Substitutions in a minibinder against a MarR family regulator

The target is a DNA-binding transcriptional regulator of the MarR family.

Target sequence: MTPTAATERLTDRELAVWRSLLDTTGELRRLLSSELQRVELSTGDYAVLLALTEAADRTLRSSELADAIDWERSRVSHHLGRMEKRGLIRRTECPGDNRGALVVLTEDGYEAIRRASGPHLRAVKRLFADALRPDQLDALAGALESIQNHLDRAAADPDINTDPDTNTDTDTDTTEGHRR

Starting binder sequence: SLKERLKELLKELLEKYSLDEASEYMKKHAGEFGATPEIFDDAFFVAKFFRNLSIEENIDFIVFFYEQR

Here is the predicted structure of the unmutated complex.
Amino acid sequence: MTPTAATERLTDRELAVWRSLLDTTGELRRLLSSELQRVELSTGDYAVLLALTEAADRTLRSSELADAIDWERSRVSHHLGRMEKRGLIRRTECPGDNRGALVVLTEDGYEAIRRASGPHLRAVKRLFADALRPDQLDALAGALESIQNHLDRAAADPDINTDPDTNTDTDTDTTEGHRR
Amino acid sequence: SLKERLKELLKELLEKYSLDEASEYMKKHAGEFGATPEIFDDAFFVAKFFRNLSIEENIDFIVFFYEQR
Repeated sequence: MTPTAATERLTDRELAVWRSLLDTTGELRRLLSSELQRVELSTGDYAVLLALTEAADRTLRSSELADAIDWERSRVSHHLGRMEKRGLIRRTECPGDNRGALVVLTEDGYEAIRRASGPHLRAVKRLFADALRPDQLDALAGALESIQNHLDRAAADPDINTDPDTNTDTDTDTTEGHRR
Repeated sequence: SLKERLKELLKELLEKYSLDEASEYMKKHAGEFGATPEIFDDAFFVAKFFRNLSIEENIDFIVFFYEQR
């Protein structure tokens, strides 16, 4: 069995930064979720309302919504049922197509995200932005842009995304993070 | 009313100017609407967060925050 090449292993520094990213973003999500509860929304509620607010005619198919918030379709369907009972969205059957209902933002849902967004963004400022000096924020923005550009190139060119030593047709090592 | 004057002014501003330019104008003229510059700073900040909003939707958010002052 051939050992992994040194260029294919995370350095100790890279691993530490990766673990810190996961831990820090996880804690931020938890704290921001707690703040959203003060305005009677879950993070899932806010994500759905945000996607619908930004969509044309405040309408998305349930499959499009699942993609926009990166949830499995069954999870989205269940969550939408709870939101509909609360009057935040409405579902309408798509004529001639059972792949997903049309999900429409109600006036109450629009009011809910308008009411929540000020407090939510203030919490983001307090918990995230205020922790950073301006030079650190700029450095983070640059790092995120570099990663996003690399991911965009990998999506357009499978050879960048492929380990030359393992042949590309095997998806057994593919992460769940692939968008489709 | 002040609310209707605000809506009319925002429509004129956003048809011609960016959200940032309209924000600066409204901060300078906040007293005419019984508000502080900070109210409009907050209102425009929230409106800018959302992607792909129409002019009418931007006005909806800004007026909502103005009314909550």

Every structure and binding outcome here comes from computational prediction rather than measurement.

The first design applies E57M+F64L to the starting binder, our initial incumbent, and predicted affinity decreases. Both residues sit in the binder's fourth helix, where E57 forms a salt bridge with target R58 and F64 lies against target E111, R114 and R115. Methionine removes the charge and leucine the aromatic ring. Either loss could matter, but the new complex is too uncertain to tell.

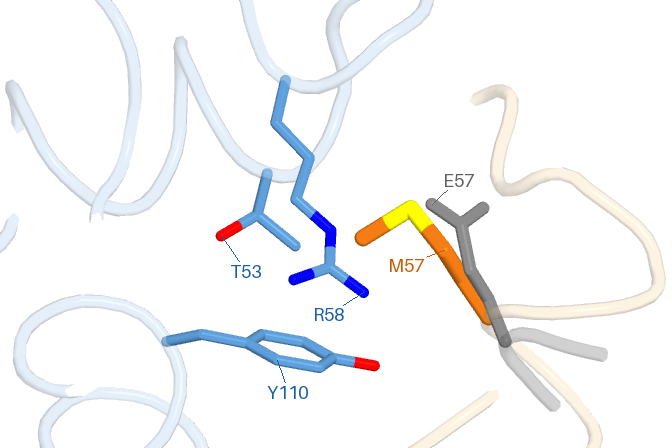
E57M near target T53, R58 and Y110, with the old side chain in gray, the new one in orange and target residues in blue. These views use one predicted model apiece and draw its polar contacts as dashes; the text counts only contacts that most of the models share.

F61Y, in the same helix, is predicted to be deleterious. The original phenylalanine nestles among target T53, Y110 and R114. Tyrosine adds only a hydroxyl, so the site may lack room for the extra length, though there is no reliable bound structure to check.

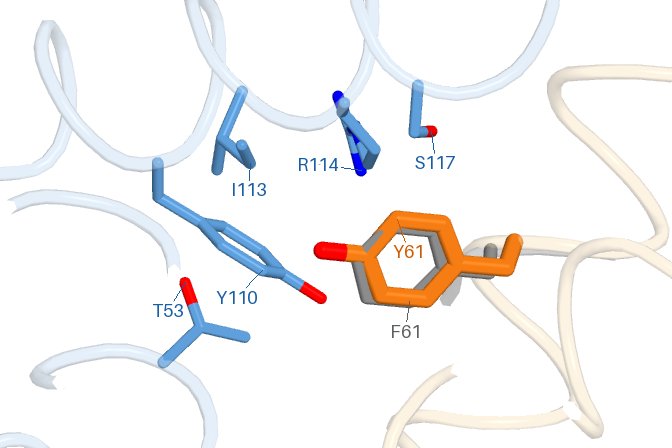
F61Y among target T53, Y110, I113 and R114.

With F49R, in the binder's third helix, predicted affinity falls. F49 covers target L50 and L121, and the arginine version cannot be placed with confidence. Two leucine side chains probably make poor neighbors for a positive charge.

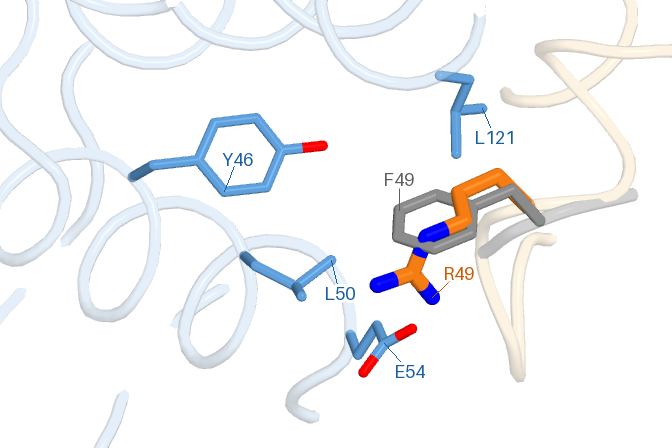
F49R beside target Y46, L50 and L121.

F45I+F50T is predicted to be neutral, so the incumbent stays. Isoleucine keeps the third helix's contact with target L121. In the following loop, threonine only grazes the surface where F50 meets target L50, T53, I113 and S117. New contacts elsewhere may compensate: binder D42 pairs with target R122, binder V46 meets target S117, and binder N52 hydrogen-bonds to the backbone of target E54.

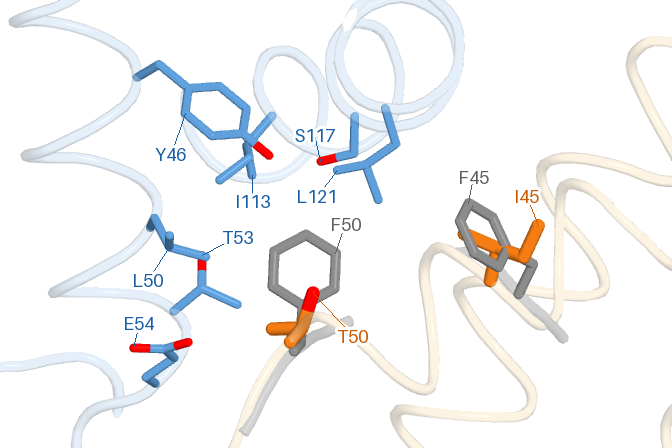
F45I+F50T with target L50, T53, I113 and L121.

Predicted affinity decreases with F50L alone, and no convincing complex emerges. Leucine is hydrophobic but may fit the patch around target L50 and I113 less well than a flat ring. Size cannot be the whole explanation, since the smaller threonine is tolerated alongside F45I.

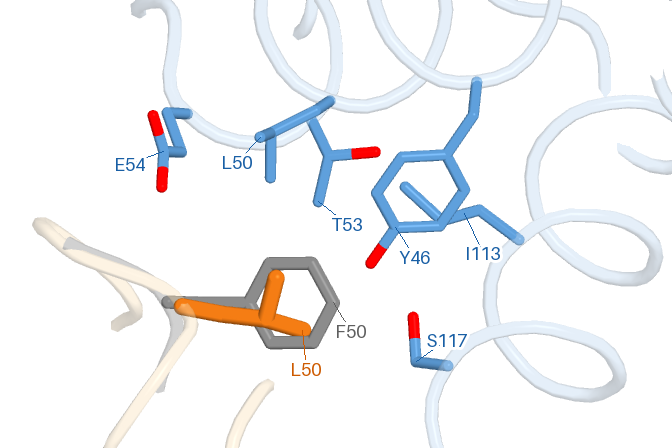
F50L facing target L50, T53, I113 and S117.

F49W+F61D increases predicted affinity and becomes the incumbent. Tryptophan keeps the contact with target L121 and, with its ring NH available, adds a hydrogen bond to target Y46. Aspartate trades the aromatic packing at binder position 61 for a hydrogen bond to target Y110 and a salt bridge with target R114. Binder V46 and F50 shift partners, and binder D60 loses its hydrogen bond to target Y110. Both substitutions add plausible polar pairings, and neither can take sole credit.

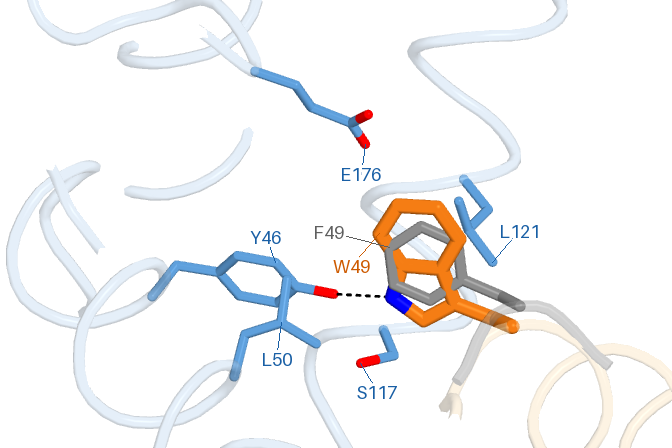
F49W next to target Y46, L50 and L121.

On that background, D60L+D61E is predicted to be deleterious. Binder D60 only brushes target Y110, whereas D61 bonds to both target Y110 and R114. The longer glutamate may overshoot those partners, or leucine may suit its spot poorly. The modelled complex is too doubtful to decide.

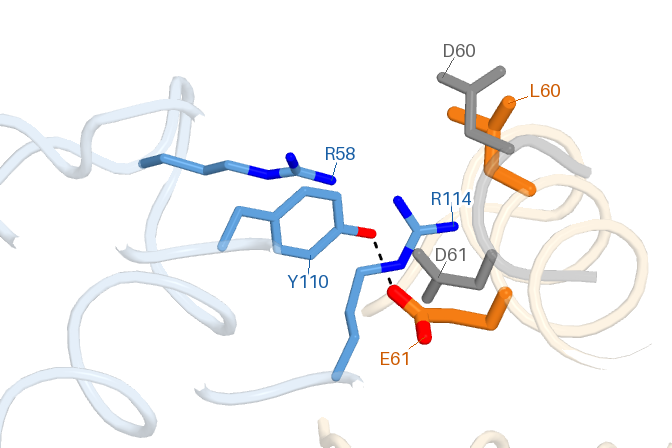
D60L+D61E near target R58, Y110 and R114.

F64Y leaves predicted affinity essentially unchanged and is not kept. Tyrosine rests against target E111 and R114 just as phenylalanine does, while binder F50 loses touch with target R114. The added hydroxyl appears to find nothing useful to do.

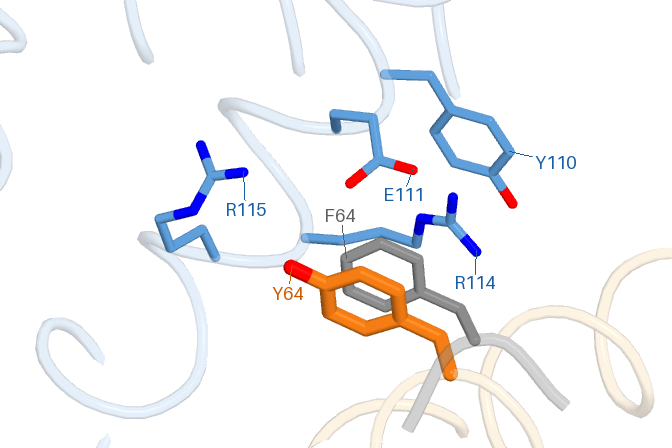
F64Y alongside target E111, R114 and R115.

Predicted affinity drops sharply with E57L, which yields no dependable bound structure. In the incumbent, E57 makes only glancing contact with target R58, so the contacts do not explain a loss this large. The salt bridge in the starting design suggests that a negative charge near that arginine still matters.

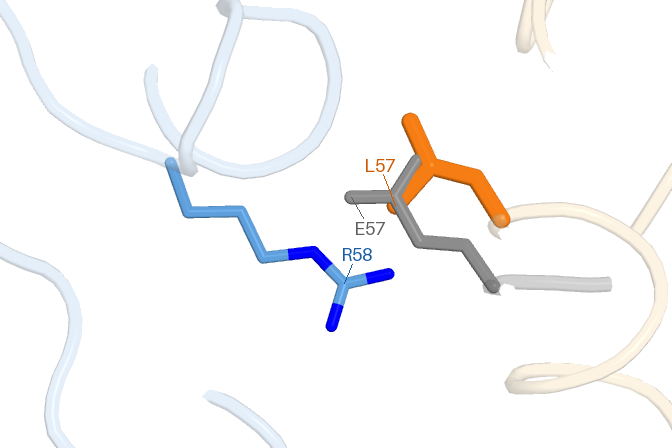
E57L opposite target R58.

W49M is predicted to be strongly deleterious. Tryptophan hydrogen-bonds to target Y46 while leaning on target L121, and with methionine the binder's placement becomes uncertain. A flexible hydrophobic chain seems a poor stand-in for a broad ring with a hydrogen-bond donor.

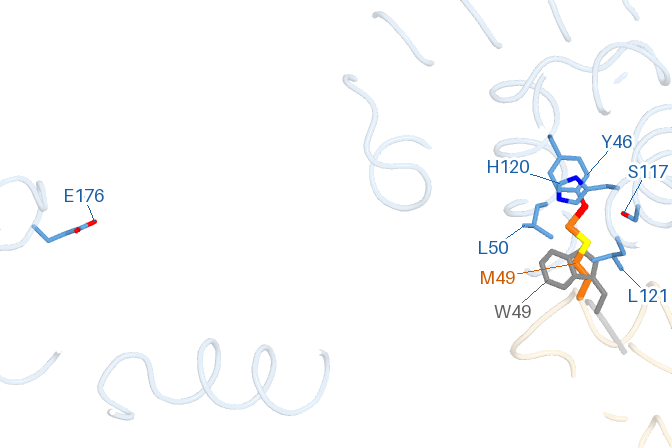
W49M with target Y46, L50 and L121.

E57F+D60V brings a large decrease in predicted affinity. Two acids that lightly touch target R58 and Y110 become hydrophobic, and no trustworthy complex results. This agrees with E57L in suggesting that this part of the fourth helix needs its charge, although the share due to D60V is unknown.

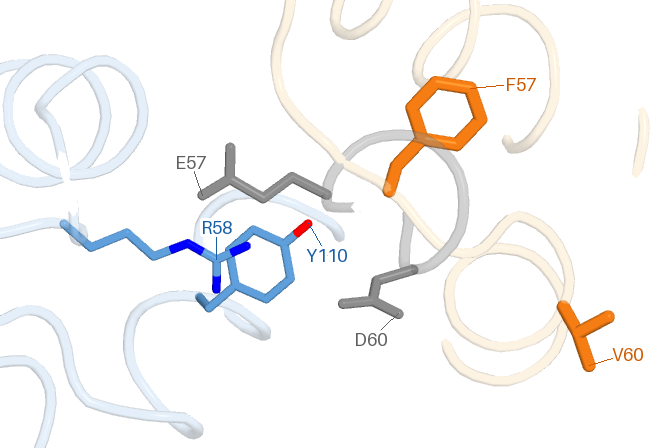
E57F+D60V beside target R58 and Y110.

For V46G+F50M, predicted affinity falls steeply. Binder V46 sits against target S117, and F50 against target L50, T53, I113 and R114. Glycine removes a side chain and may loosen the third helix, while methionine gives up the loop's ring. Either could explain why the binder finds no clear position.

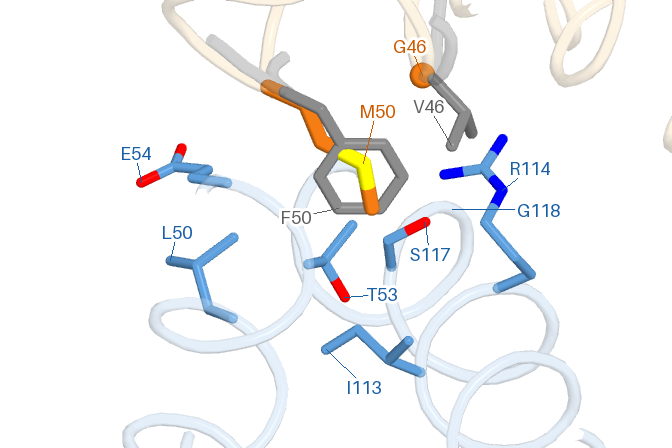
V46G+F50M among target L50, T53, I113 and S117.

F50A+D61L is predicted to be highly deleterious, with no credible bound arrangement. Alanine strips away most of the side chain that covers target L50 and I113, and leucine cannot reproduce the aspartate's bonds to target Y110 and R114. The pair probably weakens two anchors at once.

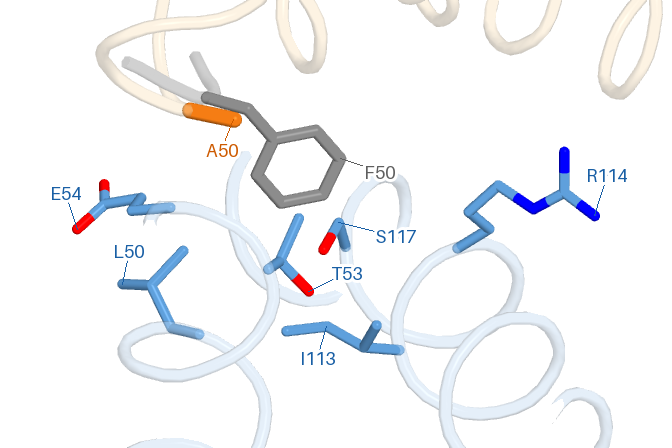
F50A facing target L50, T53, I113 and R114.

F45S is predicted to be beneficial and joins the incumbent. Phenylalanine at this third-helix position presses against target L121, which serine hardly reaches, and binder F50 also loses its contact with target R114. The contacts do not explain the gain. One possibility is that a small polar residue lets the neighboring side chains settle more comfortably.

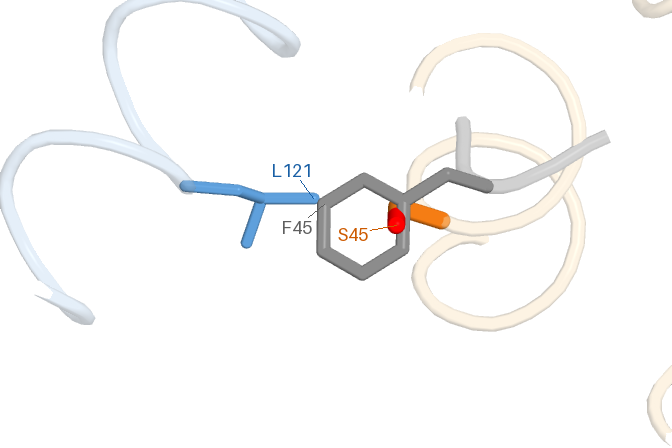
F45S next to target L121.

W49F+F64A lowers predicted affinity. Phenylalanine at binder position 49 touches target Y46, L50 and L121 but cannot make the tryptophan's hydrogen bond. Alanine keeps target R114 and gives up E111 and R115, while binder D61 and F65 gain packing against target Y110 and R114, respectively. The missing hydrogen bond is a plausible cause, but this design does not isolate it.

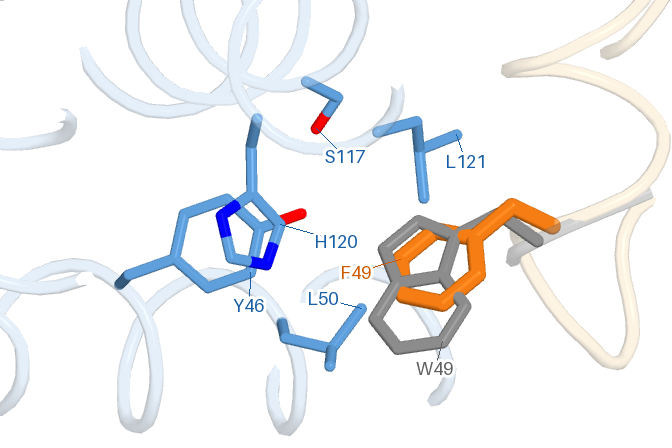
W49F near target Y46, L50 and L121.

F65V, in the fourth helix, is predicted to be deleterious. F65 only skims target R114 in the incumbent, and valine makes no consistent contact with the target. The loss may reflect valine's shorter reach or its weaker preference for helices.

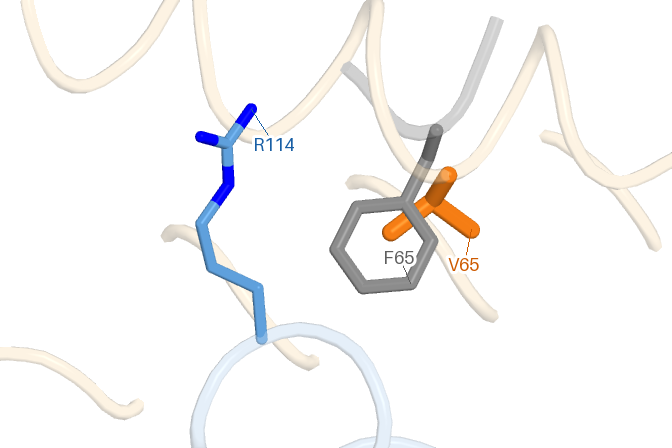
F65V beside target R114.

Predicted affinity increases with F64A+Q68E, and both substitutions are carried forward. Near the end of the fourth helix, Q68 scarcely reaches target R115, whereas glutamate forms salt bridges with both target R114 and R115. Alanine again keeps only target R114. Binder D61 loses its salt bridge to that arginine but packs against target Y110, and binder F50 and F65 settle against target R114. The new charge pairing is a likely contributor, perhaps with alanine making room, though neither substitution is tested alone.

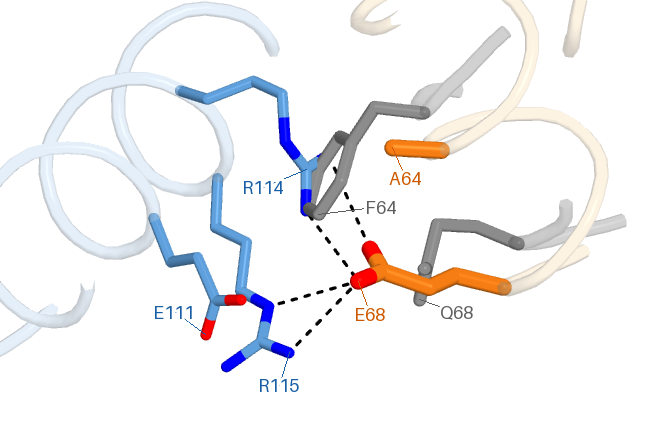
F64A+Q68E with target E111, R114 and R115.

S45F+L53T decreases predicted affinity greatly and leaves the bound arrangement unresolved. Binder S45 has only slight contact with target L121, as does the binder's loop residue L53 with target T53 and Y110. Restoring phenylalanine undoes a favorable substitution, and threonine may alter the loop, but such faint contacts do not account for the size of the drop.

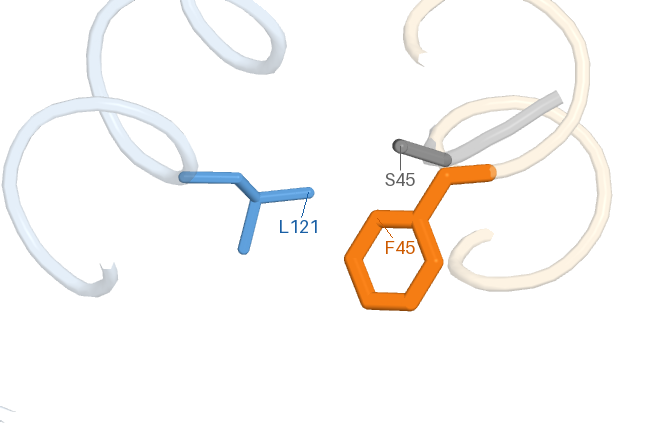
S45F opposite target L121.

The best design overall carries F45S+F49W+F61D+F64A+Q68E. Its predicted affinity is far higher than that of the starting binder, and its interface is modelled with confidence.

Final binder sequence: SLKERLKELLKELLEKYSLDEASEYMKKHAGEFGATPEIFDDAFSVAKWFRNLSIEENIDDIVAFYEER

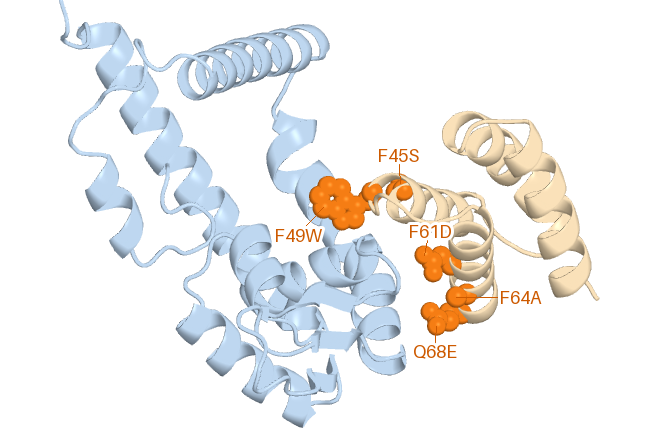
The whole final complex, with the target in pale blue, the binder in pale orange and side chains that differ from the start as orange spheres.

Against this target, the predictions favor an aromatic center flanked by acidic side chains. At binder position 49 they prefer tryptophan, which covers target L50 and L121 while hydrogen-bonding to target Y46. Binder F50 spreads across the adjoining patch around target T53 and I113, although threonine is tolerated there in one pairing. Nearby, binder V46 rests on target S117, and binder R51 and N52 hold target E54.

Around that center, the favored design answers the target's arginines with acids: binder D42 for target R122, binder E57 for target R58, and binder E68 for target R114 and R115. A short aspartate at binder position 61 supplies a hydrogen bond to target Y110. Elsewhere on the binder, position 65 does better with phenylalanine than valine, position 45 does better with serine than phenylalanine, and position 64 can be as small as alanine when E68 is present.

The predictions argue against arginine or methionine at binder position 49, leucine at 50, hydrophobic residues at 57 and tyrosine at 61. They also disfavor glycine at 46, alanine or methionine at 50, and glutamate or leucine at 61, though that evidence comes only from paired substitutions.